Mutating a nanobody against a bacterial DUF1330 domain-containing protein

Target sequence: MAAYVIGIVRIRDPERYMQEYVPLSGPSVEQYGGRFLARGGAHEVLEGDLGADRVVIIEFDDVEAAQRWWSSPEYEAAKAKRRGASEANFFLVEGVSKLG

Starting nanobody, numbered sequentially rather than by an antibody scheme: QVQLVESGGRLVQTGGSLRLSCAASGDIRNIELIGWFRQAPGKEREFVAAIQWNQPITYYADSVAGRFTISRDNAKNTVALQMNSLKPEDTAIYYCAALDFPGPSRDKFYWGQGTQVTVSS

Modelled complex:
Amino acid sequence: MAAYVIGIVRIRDPERYMQEYVPLSGPSVEQYGGRFLARGGAHEVLEGDLGADRVVIIEFDDVEAAQRWWSSPEYEAAKAKRRGASEANFFLVEGVSKLG
Amino acid sequence: QVQLVESGGRLVQTGGSLRLSCAASGDIRNIELIGWFRQAPGKEREFVAAIQWNQPITYYADSVAGRFTISRDNAKNTVALQMNSLKPEDTAIYYCAALDFPGPSRDKFYWGQGTQVTVSS
Repeated sequence: MAAYVIGIVRIRDPERYMQEYVPLSGPSVEQYGGRFLARGGAHEVLEGDLGADRVVIIEFDDVEAAQRWWSSPEYEAAKAKRRGASEANFFLVEGVSKLG
Repeated sequence: QVQLVESGGRLVQTGGSLRLSCAASGDIRNIELIGWFRQAPGKEREFVAAIQWNQPITYYADSVAGRFTISRDNAKNTVALQMNSLKPEDTAIYYCAALDFPGPSRDKFYWGQGTQVTVSS
């Protein structure tokens, strides 16, 4: 079953985020088989209070693939660059099963 | 490819105002963030202001907050920086910069040529 990593991000230091984090994080996702389904596109709060500037949704083939990316050396290097540059909540959600 | 062209830099007196403009052209469909950086002589380049391309979310460095305003004209594909209450420490080369997201391995940061702003005492 597919798995989804969802990032709810508030950017504090746009320079470090854009110049240091993004160049490392983007390639790391692709390297580990992830696909961006949403990558900071326009978002609208339909109910509640999101409190974020940017929403990211990444699809992986399964939970294990997402976990390998999250703990990978490549993403760990990127994660170090966003520390202090953003406040973020990331979580992993297993998708629904399709019988086919 | 994205091309960025700045204009509007000149000499102004302390307390004055100036408006910089940046025109974006080329394949701009995937720009997420566009803004301004500056570099004073002998100093590292620093962030000034940015705006999301598709949403009215703006970012400002603490040193310019309340004095500078970034805005976007999507019909003309331009981004402007209105600089008010200028100080000598605002003297720098101002660069337009854009973050382009055509795909994860092709993400690229584009820079303009820079425009000189000089604030006299």

All structures and effects on binding described here come from computer prediction, not laboratory measurement.

1. Q: In the model, does Phe109Tyr tighten or loosen the complex? A: Neither; the modelled complex is about as tight as the baseline, meaning the best design so far, here the starting nanobody. Both rings at this CDR3 position rest against the target's Met18 and Gln19, and the added hydroxyl finds no new partner. Phe109 stays.

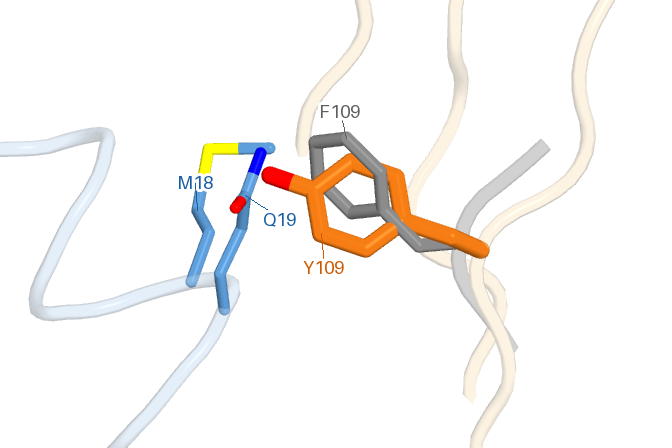
Phe109Tyr beside target Met18 and Gln19, with the old side chain gray, the new one orange and target residues blue. Only one of the repeated predictions is pictured each time, with dashes for its possible hydrogen bonds; only those that persist from model to model count as bonds in the text.

2. Q: What consequence does Ser105Gly have for predicted binding? A: Essentially none. The CDR3 serine only grazes the target's Glu30, and glycine makes no lasting contact. The binder's Pro104 also leaves target Gly26, apparently at little cost. The baseline keeps serine.

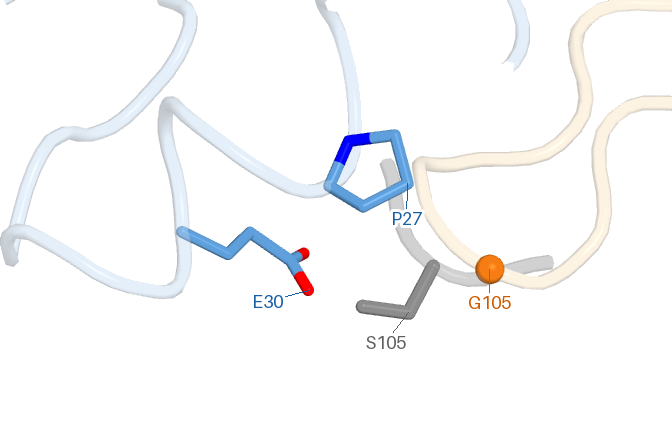
Ser105Gly with target Pro27 and Glu30.

3. Q: If I introduce Leu99Arg, does predicted binding go down? A: Yes, it drops, and the mutation is discarded. This CDR3 leucine lies against the target's helical Met18 and Val22. With arginine the model finds no reliable binding arrangement, probably because a long, charged side chain suits that greasy patch poorly.

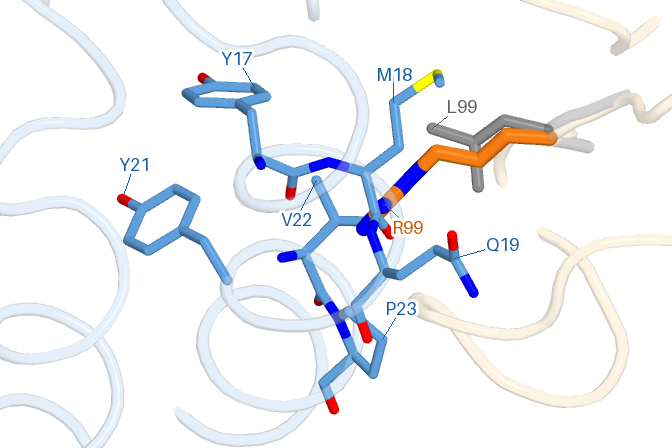
Leu99Arg laid onto the earlier design's pose, with target residues including Met18, Gln19 and Val22.

4. Q: Can I order Ser105Asp without worrying about losing binding? A: No, predicted binding falls, so serine stays. The light touch on the target's Glu30 gives way to an uncertain placement of the whole binder. Since glycine is tolerated here, repulsion between aspartate and Glu30 is a likelier cause than loss of the hydroxyl.

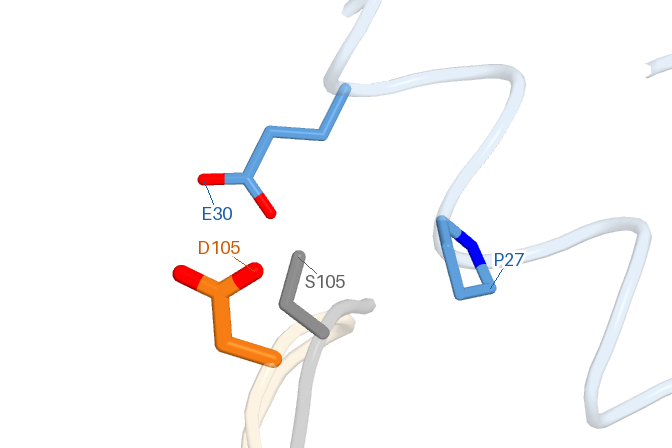
Ser105Asp with target Pro27 and Glu30.

5. Q: Could Leu33Ile give the binder a tighter hold? A: No, the predicted hold stays similar. Both isomers pack against the target's Met18 from CDR1, so moving the branch point seems to matter little. The baseline is unchanged.

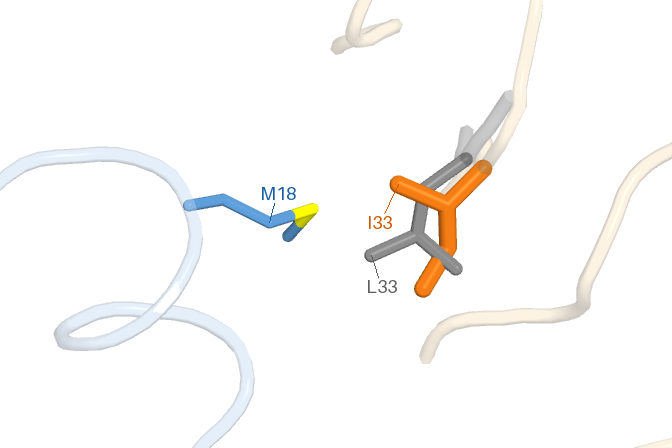
Leu33Ile beside target Met18.

6. Q: Would Tyr59Asn tighten or loosen the modelled grip? A: Loosen it, so tyrosine stays. Its ring, in CDR2, covers the target's Ile11 and Pro14. With asparagine the model cannot place the binder confidently, plausibly because a short polar amide cannot cover those nonpolar residues.

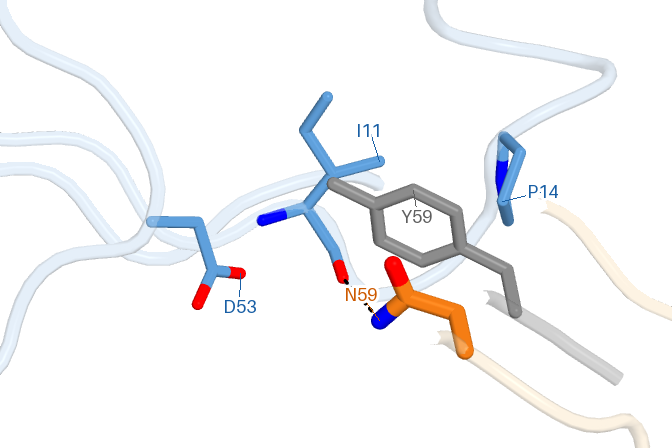
Tyr59Asn with target Ile11, Pro14 and Asp53.

7. Q: In the model, does Tyr59Ser tighten or loosen the complex? A: It loosens the complex and is set aside. Serine retains a hydroxyl but lacks the ring that meets the target's Ile11 and Pro14, and again no dependable pose emerges. A hydroxyl so near the backbone appears to be no substitute.

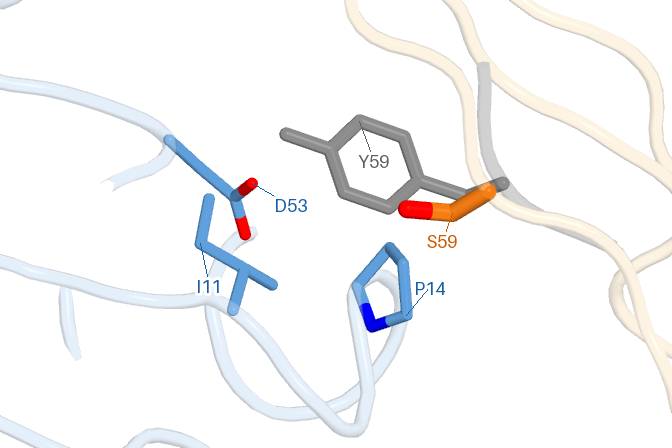
Tyr59Ser with target Ile11, Pro14 and Asp53.

8. Q: What consequence does Leu33Phe have for binding? A: Predicted binding becomes stronger, and this design becomes the baseline. Leucine packs only on the target's Met18, whereas phenylalanine also reaches Ile11. The larger ring probably fills nonpolar space that neither leucine nor isoleucine spans. Elsewhere, the binder's Pro104 gains contact with target Glu30.

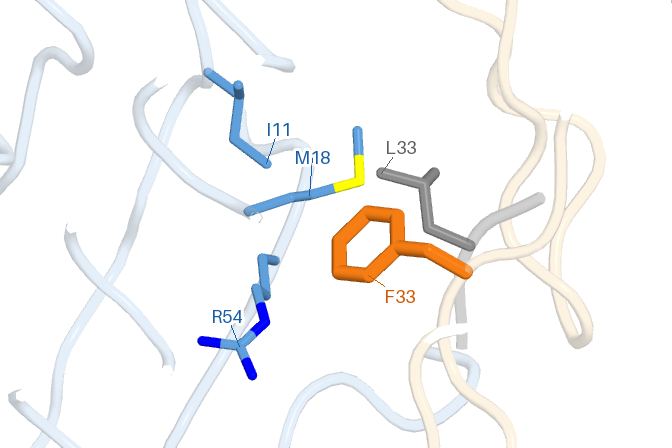
Leu33Phe with target Ile11, Met18 and Arg54.

9. Q: If I introduce Gln52Tyr, does predicted binding go down? A: Yes, it drops, so glutamine stays. In CDR2, it hydrogen-bonds to the backbone of the target's Asp53, while tyrosine merely leans on that residue. The binder's Gln55 also loses its bond to the backbone of target His43. Added bulk seems poor compensation for those polar links.

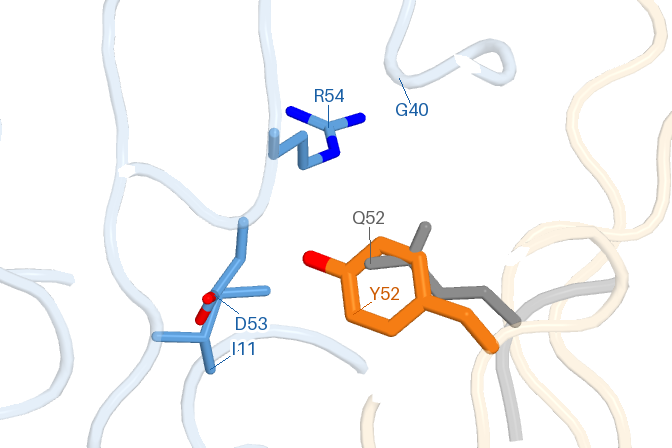
Gln52Tyr with target Ile11, Gly40, Asp53 and Arg54.

10. Q: Can I order Pro104Ile without worrying about losing binding? A: No, binding is predicted to fall, and proline is retained. This CDR3 residue nestles against the target's Gly26, Glu30 and Phe36, whereas isoleucine only brushes Glu30. New contacts, from binder Phe47 and Ala50 to target Met18 and from binder Asn54 to target Ala42, do not compensate. Proline's ring may hold the loop in shape.

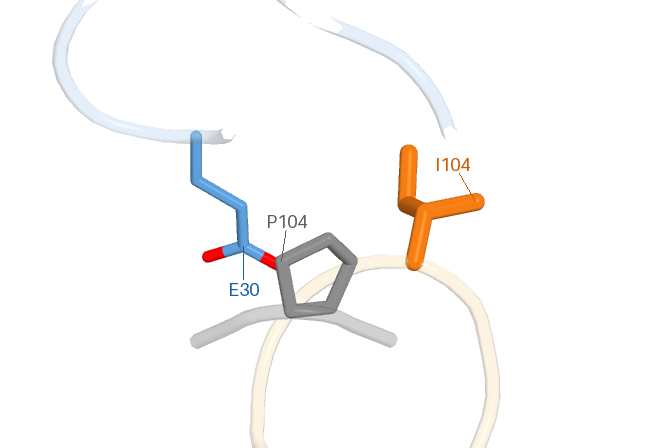
Pro104Ile with target Glu30, the old binder laid onto the new pose.

11. Q: Could Phe109Asn give the binder a tighter hold? A: No, the computed hold stays similar, and the baseline stands. Packing on the target's Met18 and Gln19 is traded for a hydrogen bond to Gln19. Meanwhile binder Pro104 meets target Pro27, and binder Leu99 leaves target Val22. Position 109 seems to accept either a ring or a polar amide.

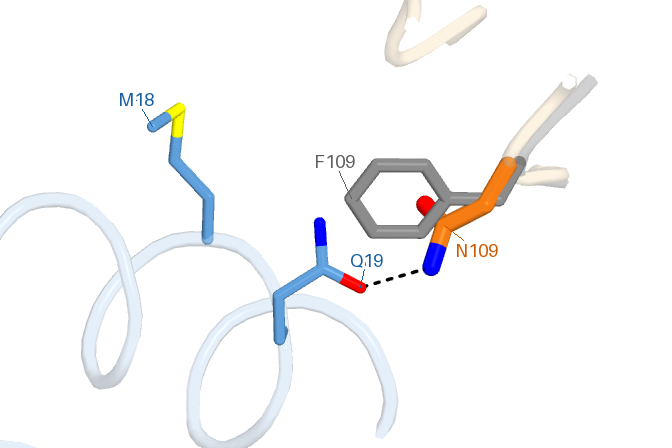
Phe109Asn beside target Met18 and Gln19.

12. Q: Would Tyr59Leu tighten or loosen the modelled grip? A: Loosen it greatly, so tyrosine stays. Its packing on the target's Ile11 and Pro14 gives way to no convincing pose. Taken with asparagine and serine, leucine suggests that hydrophobicity alone is insufficient and that tyrosine's reach and flat face matter.

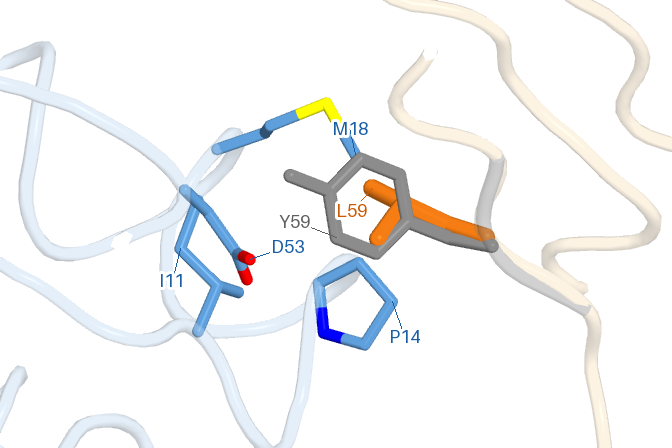
Tyr59Leu laid onto the earlier design's pose, with target Ile11, Pro14, Met18 and Asp53.

13. Q: In the model, does Asp107Ser tighten or loosen the complex? A: It tightens the complex and joins Leu33Phe in the baseline. A salt bridge to the target's Arg39 disappears, and serine only skims Val22 and Pro23. However, CDR3 resettles: the binder's Pro104 leaves target Gly26, Glu30 and Phe36 and hydrogen-bonds through its backbone to Arg39. Binder Ser105 now meets target Gly26, and binder Asn54 meets target Ala42. The gain probably comes from this rearrangement rather than serine's own contacts.

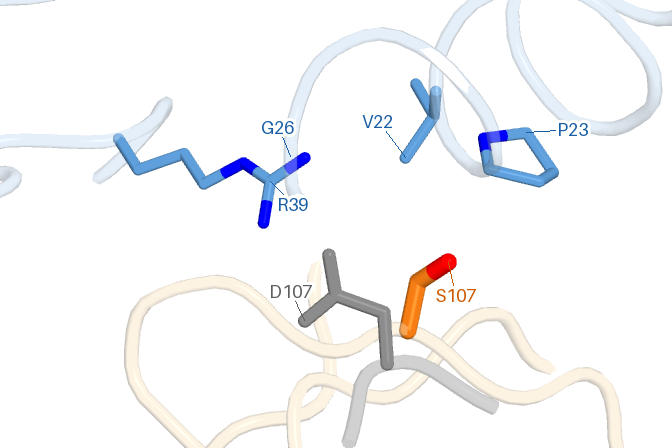
Asp107Ser with target Val22, Pro23, Gly26 and Arg39.

14. Q: What consequence does Glu32Asp have for binding? A: Predicted binding becomes stronger, and the mutation is carried forward. The shorter CDR1 acid keeps the salt bridge to the target's Arg54 but no longer packs against Gly40 or Arg54. The binder's neighbouring Phe33 now touches Arg54, suggesting that aspartate preserves the charge pair while making room for the ring.

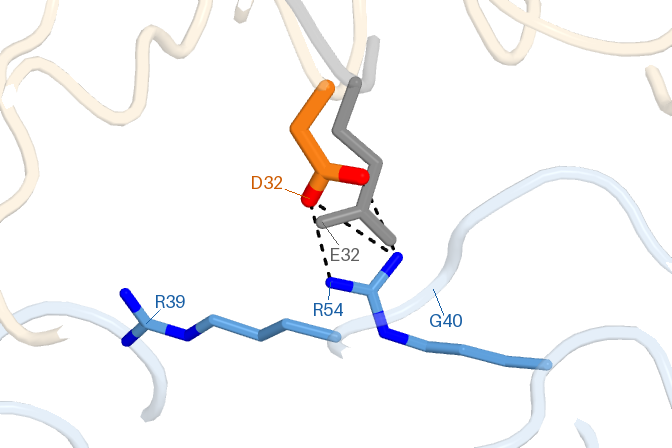
Glu32Asp with target Arg39, Gly40 and Arg54.

15. Q: If I introduce Pro104Asp, does predicted binding go down? A: Yes, sharply, so proline stays. The backbone hydrogen bond to the target's Arg39 is lost, and aspartate only grazes Glu30, though binder Ala50 gains contact with target Met18. As with isoleucine, losing proline's rigidity may be the problem, perhaps worsened here by an acid near Glu30.

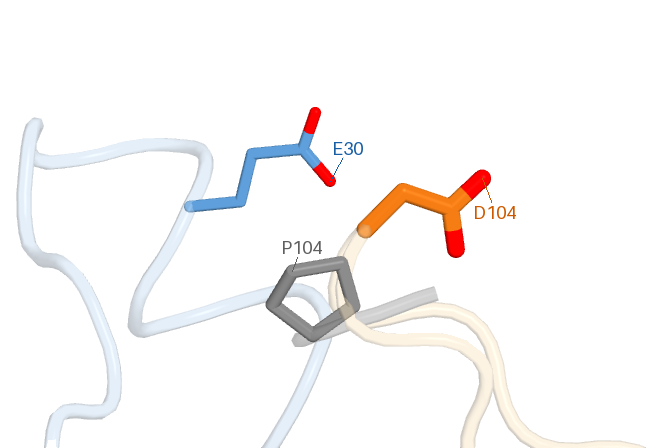
Pro104Asp with target Glu30.

16. Q: Can I order Gln55Ala without worrying about losing binding? A: No, a large drop is predicted, and the baseline keeps glutamine. From CDR2, it hydrogen-bonds to both the backbone and side chain of the target's loop residue His43. Alanine has neither the reach nor the polar group and makes no lasting contact, which likely explains the loss.

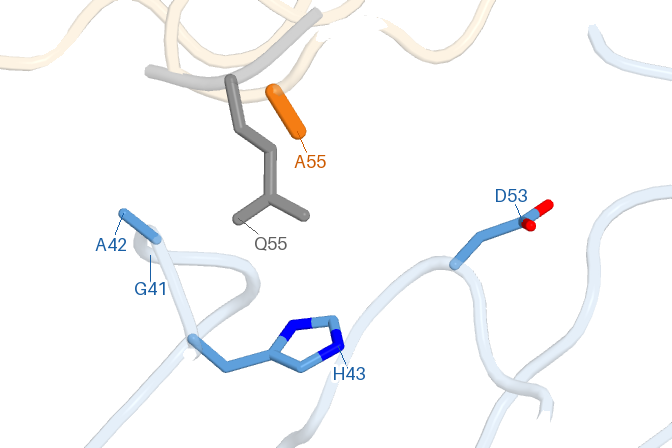
Gln55Ala with target Gly41, Ala42, His43 and Asp53.

17. Q: Could Gly103Pro give the binder a tighter hold? A: No, the predicted hold is much looser, so glycine stays. It only brushes the target's Arg39, and proline has no stable contact. Binder Phe33, Ala50 and Gln55 gain packing on target Tyr17, Met18 and His43, respectively. These contacts do not explain the drop; proline may forbid a backbone shape that CDR3 needs.

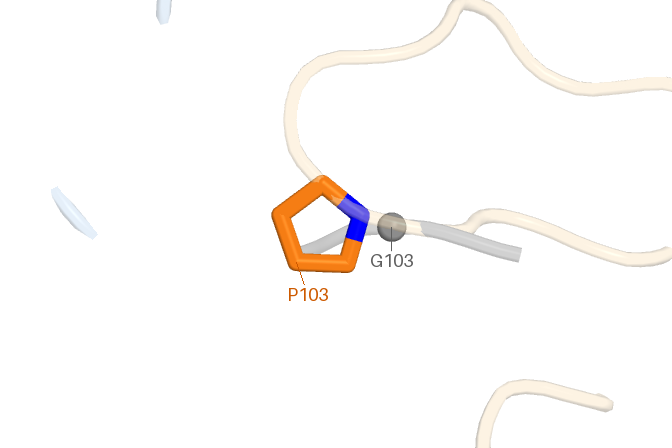
Gly103Pro, with no target residue close enough to be drawn.

18. Q: Would Phe101Val tighten or loosen the modelled grip? A: Loosen it, so phenylalanine stays. The CDR3 ring presses on the target's Val22 and Arg39, which valine seems too short to do more than graze. The binder's framework residue Phe37 also leaves target Gln19. New packing of binder Gln55 on target His43, and binder Ser105 on target Pro27, does not offset this.

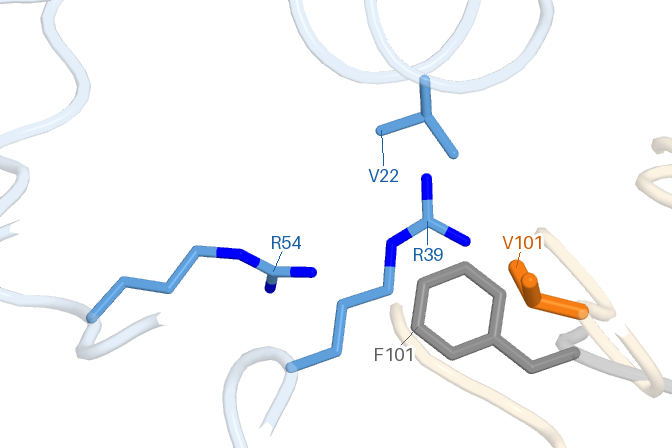
Phe101Val with target Val22, Arg39 and Arg54.

19. Q: In the model, does Pro104Ala tighten or loosen the complex? A: It loosens the complex greatly and is dropped. Alanine loses the backbone bond to the target's Arg39 and only skims that residue and Phe36. Binder Asn54, Gln55 and Phe101 gain contacts with target Gly41, His43 and Phe36, respectively. With bulky, acidic and small replacements all faring worse, proline's constraint on the loop is the likeliest explanation.

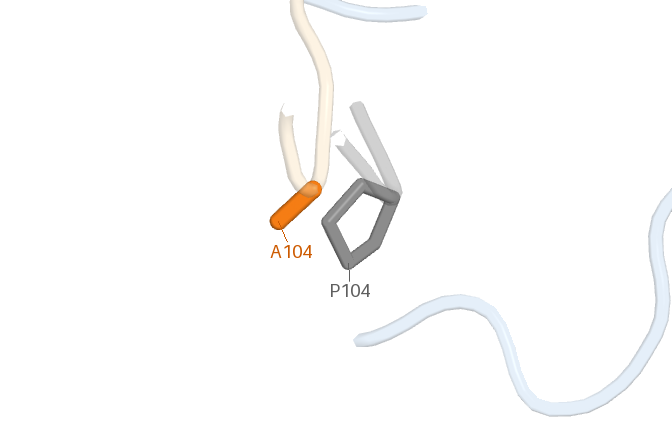
Pro104Ala, with no target residue close enough to be drawn.

The best design overall is design 14, combining Leu33Phe, Asp107Ser and Glu32Asp. It is predicted to bind far better than the starting nanobody, with moderate confidence in its modelled interface.

Final sequence: QVQLVESGGRLVQTGGSLRLSCAASGDIRNIDFIGWFRQAPGKEREFVAAIQWNQPITYYADSVAGRFTISRDNAKNTVALQMNSLKPEDTAIYYCAALDFPGPSRSKFYWGQGTQVTVSS

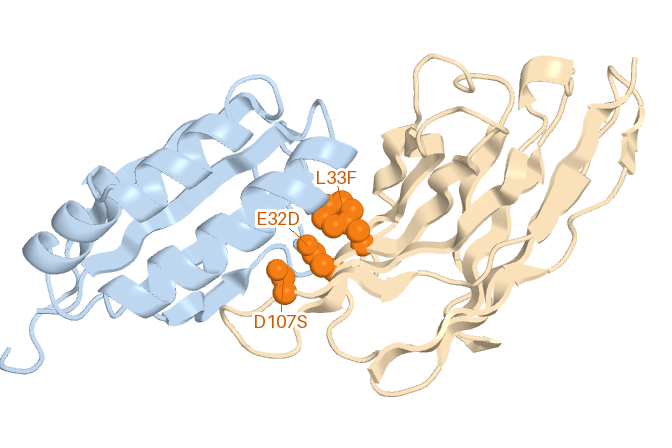
The whole final complex, with the target pale blue, the binder pale orange and side chains that differ from the start as orange spheres.

The predictions favor broad nonpolar cover for the target's Ile11, Pro14, Met18 and Val22, supplied by the binder's Phe33, Tyr59, Leu99 and Phe101. The framework's Phe37 and Phe47, never varied here, add packing around target Glu15. Favored polar anchors are a short acid at binder position 32 for target Arg54, and glutamines at 52 and 55 for the target's Asp53 backbone and His43.

In CDR3, the predictions favor Gly103, Pro104 and serine over aspartate at 107. The backbones of binder Pro104 and Arg106 then hydrogen-bond to target Arg39, while binder Ser105 lies against target Gly26, Glu30 and Phe36. Binder position 109 is comparatively tolerant. The changes the model disfavors are shrinking the rings at 59 or 101, putting arginine at 99, replacing either anchoring glutamine, disturbing the glycine–proline pair, and placing an acid near the target's Glu30.